The binder covered a stretch of ribosomal protein S18-alanine N-acetyltransferase, from an unclassified Mesosutterella, where several strands lie beside a short helix and the neighboring loops. This surface mixes aromatic and small nonpolar side chains with acidic and basic ones. The binder was a helical minibinder of 86 residues. All structures here were modeled rather than measured, so every effect on binding should be read as a prediction.

Target sequence: MSAAFTLRDMTAGDLPAVMAIELEAFESPWTLADYRSALAGRSRCRVAVDPDGALLGYCVTGQALDEAEVYTIAVSPRARRRGVGRALLRDFFSFSKAGGVSRIFLEVRPSNAAARSLYAGEGFVQVGRRRGYYSCANGGREDALIMERSEPDAA

Starting binder sequence: MKIFLTKEEFDAMSPGLQKRAIFDLLAFVREKLDAGEPVAAETMEALNQLYVMLKEEMEEEPGNSRIEYLYRLVKELREQNERLLQ

In the starting model, the binder's second helix ran across the target from Trp30 and Tyr71 toward Arg42, while its fourth helix lay against the region from Leu65 to Glu69. Each design was made from the template, meaning the best design up to that point, and compared with it. The starting binder was the first template.

The Asp24Thr design was predicted to bind the target less avidly than the template. Asp24, on the binder's second helix, had rested against the target's Arg42, whereas threonine scarcely reached it. No salt bridge had been modeled there, but an acidic group beside an arginine is generally favorable, and the edit may have given up both that attraction and a close fit. New contacts elsewhere, including a hydrogen bond from binder Lys19 to the backbone of target Val70, did not make up the difference.

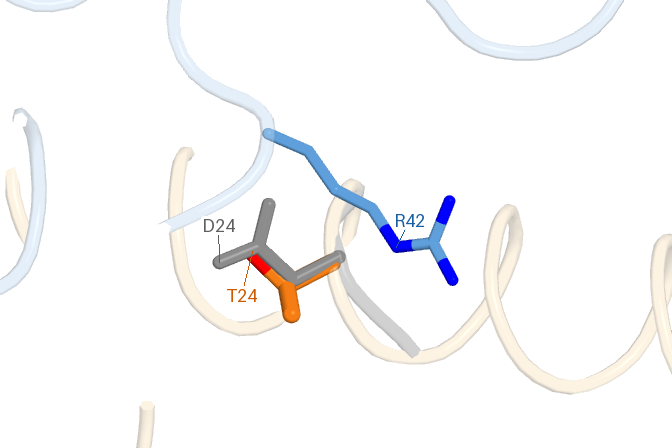
Asp24Thr is shown beside target Arg42, with the old side chain in gray, the new one in orange and the target's residues in blue, as in all the close-ups. These views use one predicted model apiece and draw its polar contacts as dashes; the discussion ignores those that don't recur across predictions.

The Arg20Asn variant bound far less tightly than the template in the prediction. Arg20, also on the second helix, had lain against the target's Trp30, Ala38 and Tyr71 while hydrogen bonding to Ser37 and the backbone of Asp34. Arginine suits such a site because its long stem can lie along nonpolar groups while its tip donates hydrogen bonds. Asparagine is probably too short to do both. The variant could not be placed reliably on the target, so its contacts could not be read.

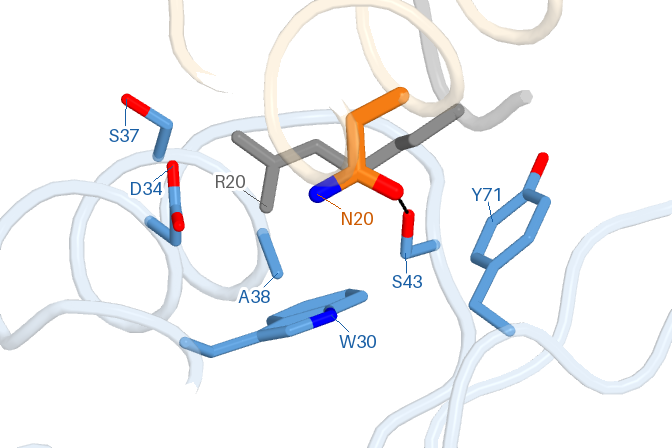
Arg20Asn is shown with target Trp30, Asp34, Ser37, Ala38, Ser43 and Tyr71.

For Lys19Gln/Phe23Met, the forecast was better binding. Both positions lie on the binder's second helix. Lys19 had formed a salt bridge with target Glu107 but also sat close to the like charge of Arg130. Glutamine stayed against Glu69 and Tyr71, still touched Glu107 and hydrogen bonded to Tyr133. Met23 kept the phenylalanine's contacts with target Gln63, Ala64, Ala68 and Tyr71, giving up the one with Glu69. A neutral amide may suit a spot flanked by opposite charges, and flexible methionine may settle more easily against the strands, but neither edit was tested alone. Both were carried forward in the new template.

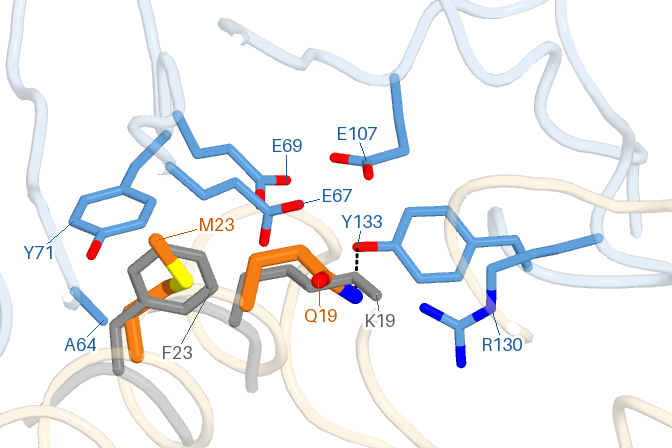
Lys19Gln/Phe23Met is shown with target Ala64, Glu67, Glu69, Tyr71, Glu107, Arg130 and Tyr133.

Predicted affinity following Arg20His/Asp24Ser turned out far lower. These edits replaced the binder arginine that bonded to target Asp34 and Ser37, together with the aspartate beside Arg42, and the model yielded no dependable bound arrangement. Histidine lacks arginine's reach, and serine lacks aspartate's charge. Changes at each position had already been unfavorable on their own, so either could have contributed.

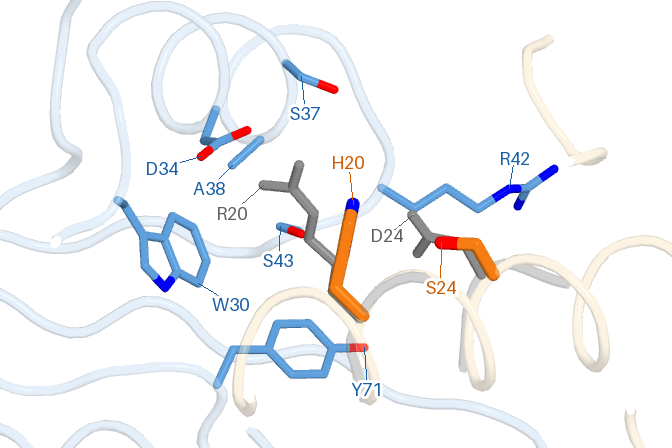
Arg20His/Asp24Ser is shown with target Trp30, Asp34, Ser37, Ala38, Arg42, Ser43 and Tyr71.

With Leu17Glu/Glu61Arg, modeled binding came out much weaker than for the template. Leu17, near the start of the binder's second helix, had sat against target Trp30 and Asp34. Glu61, in a binder loop, had only grazed target Arg129 and Arg131. Each edit plausibly put a charge beside a like one, glutamate near Asp34 and arginine near the target's arginines. The placement of this variant was too uncertain to confirm either repulsion, and the loss could not be assigned to one edit.

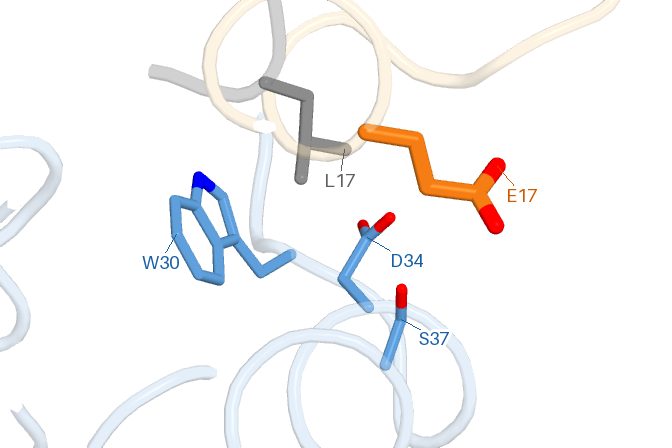
The Leu17Glu edit is shown with target Trp30, Asp34 and Ser37.

The Leu17Ala design was expected to hold the target less avidly than the template. Alanine still touched target Trp30 and Asp34, but a methyl group covers much less of a tryptophan than leucine does. Nearby, binder Pro15 lost contact with Tyr134, and Gln19 traded its contacts with Glu107 and Tyr133 for a hydrogen bond to Glu69. This suggested that leucine's bulk helped seat this end of the helix.

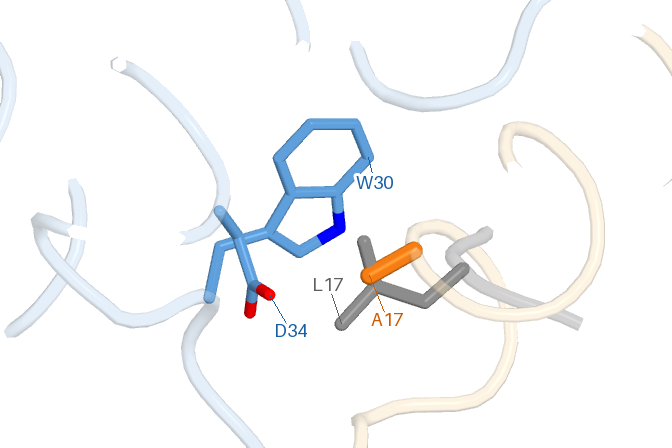
Leu17Ala is shown with target Trp30 and Asp34.

The Met23Tyr variant was computed to bind about as tightly as the template. Tyrosine kept the methionine's contacts, extended to target Gly62, Glu67 and Glu69, and hydrogen bonded to Glu67. Meanwhile binder Gln19 lost its hold on Glu107 and Tyr133, and Gln18 took over the bond to Tyr133. The site evidently had room for a ring, but gains there may have been offset nearby. The template kept methionine.

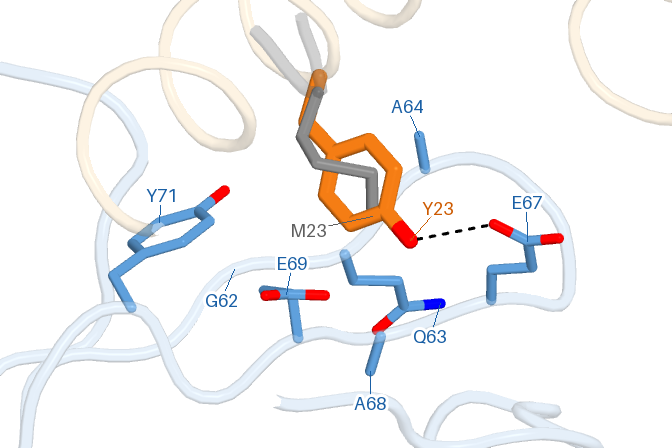
Met23Tyr is shown with target Gly62, Gln63, Ala64, Glu67, Ala68, Glu69 and Tyr71.

For Arg20Val, the forecast was much worse binding. Valine touched target Trp30 and Tyr71, but it lost Ala38 and could not replace the arginine's hydrogen bonds to Ser37 and the Asp34 backbone. Nonpolar contact alone appeared insufficient at this binder position. Together with the asparagine result, this pointed to a need for both length and a hydrogen-bonding tip.

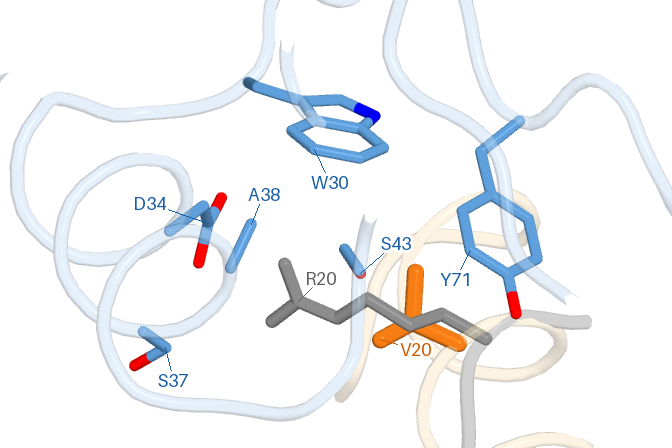
Arg20Val is shown with target Trp30, Asp34, Ser37, Ala38, Ser43 and Tyr71.

Computed affinity following Arg20Gln/Glu61Arg was far lower. Gln20 stayed against target Tyr71 but hydrogen bonded to Ser43 instead of Asp34 and Ser37. Arg61 only brushed target Arg131, and elsewhere binder Arg66 lost a salt bridge with Glu107. Removing Arg20 would be enough to explain the drop, given the single edits at that position, although a cost from Glu61Arg could not be excluded.

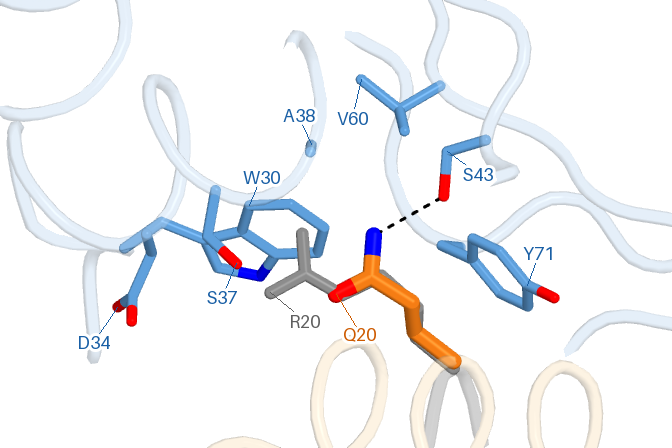
The Arg20Gln edit is shown with target Trp30, Asp34, Ser37, Ala38, Ser43, Val60 and Tyr71.

With Glu61Asp, predicted binding came out about equal to the template's. The shorter acid hydrogen bonded to the backbone of target Arg129, where glutamate had made only glancing contact. The binder loop at Pro15 and Gly16 also rearranged its backbone bonds to Trp30 and Tyr133. The edit preserved the negative charge near the target's arginines, and a new hydrogen bond at an exposed edge may have been worth little. Glu61 was retained.

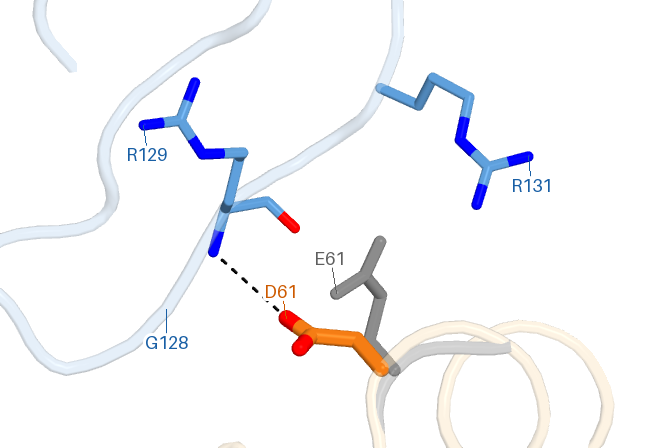
Glu61Asp is shown with target Gly128, Arg129 and Arg131.

The Glu31Asn/Tyr69His design was expected to bind much as the template did. On the binder's second helix, Asn31 gave up the glutamate's salt bridge with target Arg42. On the fourth helix, Tyr69 had hydrogen bonded to target Asp66 and leaned on Glu67 and Arg103, whereas histidine hydrogen bonded to those latter residues. Binder Gln19 also lost its bond to Tyr133. The edits may have canceled out, or each may have mattered little. Neither was carried forward.

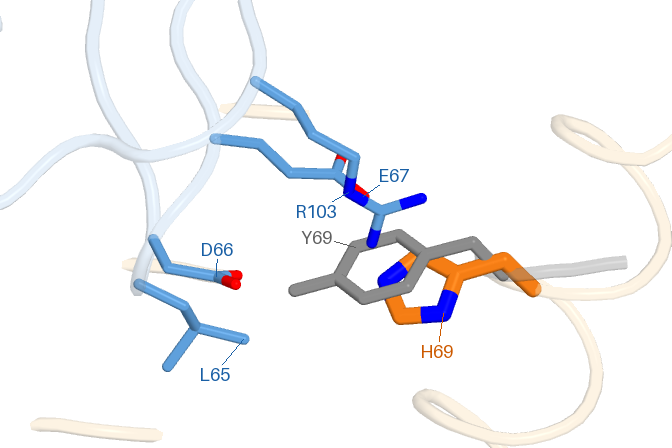
The Tyr69His edit is shown with target Leu65, Asp66, Glu67 and Arg103.

The Asp24Glu variant bound less tightly than the template in the model. Glutamate kept both the charge and the contact with target Arg42, but binder Ala27 lost its own contact with that arginine. Charge alone was therefore not enough. Since threonine had also fared worse, aspartate's particular size and shape probably helped the helix fit around Arg42.

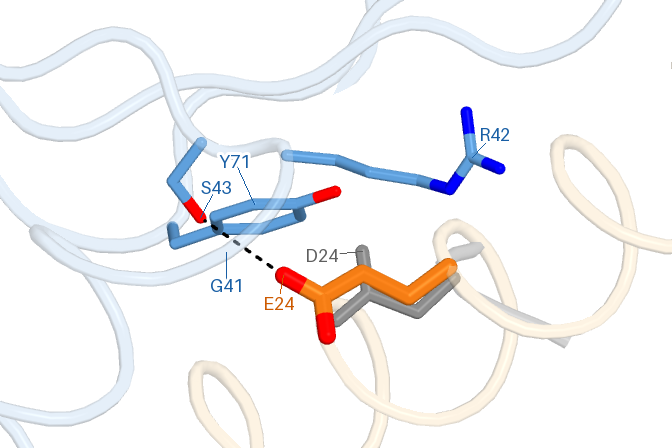
Asp24Glu is shown with target Gly41, Arg42, Ser43 and Tyr71.

For Leu73Asn, the forecast was better binding. This position on the binder's fourth helix touched target Leu65 both before and after the edit. Elsewhere, binder Gln19 gained a hydrogen bond to Arg130, and binder Arg30 lost contact with Leu65. A polar amide might be more comfortable near the target's acidic Asp66, but the contacts did not clearly explain the gain. This design became the template.

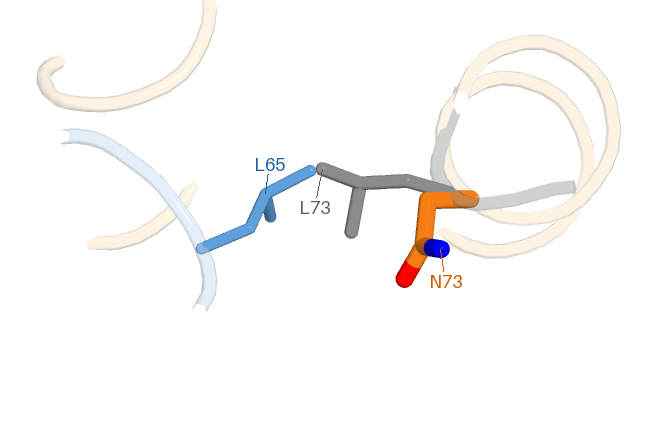
Leu73Asn is shown with target Leu65.

Predicted affinity following Leu17Phe turned out lower. Phenylalanine kept the contacts with target Trp30 and Asp34 and extended to Ser37. Binder Arg20, however, lost its bond to the Asp34 backbone and made new ones to Ser43 and the Ser37 backbone. The larger ring may have nudged the arginine out of its preferred position. With alanine also unfavorable, leucine seemed well matched to the available space.

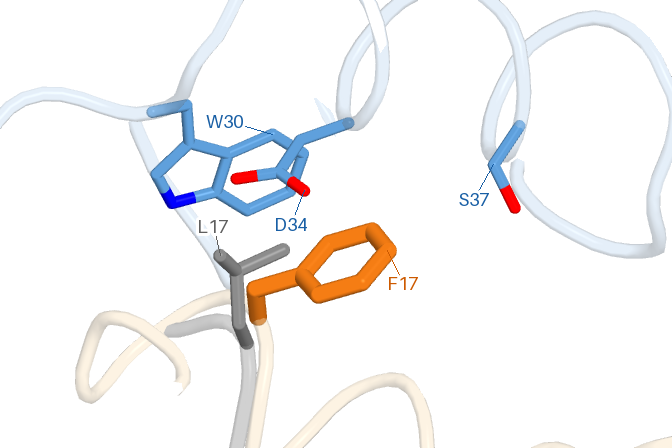
Leu17Phe is shown with target Trp30, Asp34 and Ser37.

With Tyr69Ser, modeled binding came out stronger than for the template. Serine gave up the tyrosine's bond to target Asp66 and its contact with Arg103, instead hydrogen bonding to Glu67 and touching Phe105. Across the interface, binder Pro15 and Gly16 made backbone bonds to Trp30 and Tyr133, replacing bonds from Ser14 and Pro15, while Gln19 lost its bond to Arg130. Histidine had also bonded to Glu67 in a paired edit with no net gain, so serine's small size may have mattered, perhaps letting the fourth helix sit closer. The edit was kept.

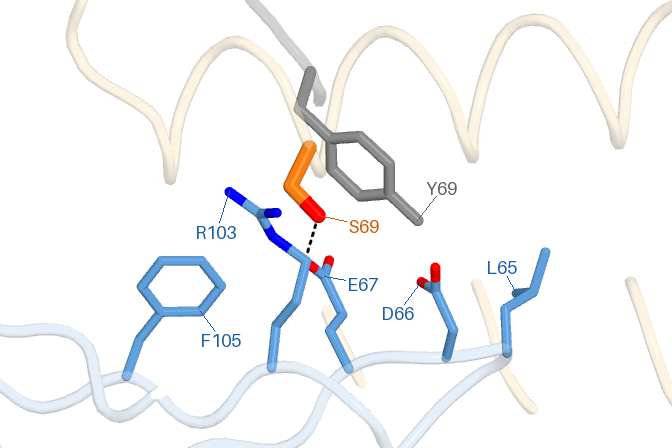
Tyr69Ser is shown with target Leu65, Asp66, Glu67, Arg103 and Phe105.

That design was the best overall, carrying Lys19Gln/Phe23Met/Tyr69Ser/Leu73Asn. It was predicted to bind far better than the starting binder, and its interface was modeled with confidence.

Final binder sequence: MKIFLTKEEFDAMSPGLQQRAIMDLLAFVREKLDAGEPVAAETMEALNQLYVMLKEEMEEEPGNSRIESLYRNVKELREQNERLLQ

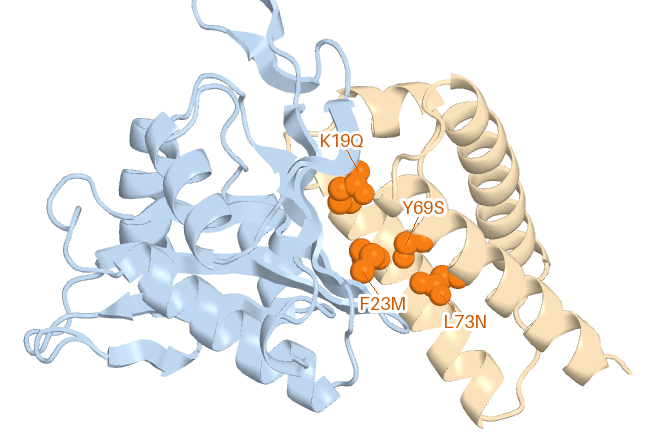
The whole final complex is shown with the target in pale blue, the binder in pale orange and the side chains that differ from the start as orange spheres.

For this target, the predictions favored above all an arginine at binder position 20, lying against Tyr71 and reaching Ser37 and the Asp34 backbone. Every design that replaced it fared far worse. They also favored a medium-sized nonpolar residue, leucine, at position 17 against target Trp30, and aspartate at position 24 beside target Arg42. Position 23 accepted methionine or tyrosine against the strands, and neutral glutamine at position 19, between target Glu107 and Arg130, was favored in combination with Met23.

On the binder's fourth helix, the predictions favored small polar side chains: serine at position 69, near target Glu67 and Phe105, and asparagine at position 73, which in the final model touched Leu65 and bonded to Asp66. Binder Arg66 paired with target Glu69 and Glu107 but was never varied. Position 61 tolerated either acid, while arginine there appeared only in poorly faring paired edits and remained suspect. The changes to avoid were shortening or neutralizing Arg20, shrinking or enlarging Leu17 (and probably charging it), and exchanging Asp24 even for another acid. Added contacts alone were a poor guide to predicted gains.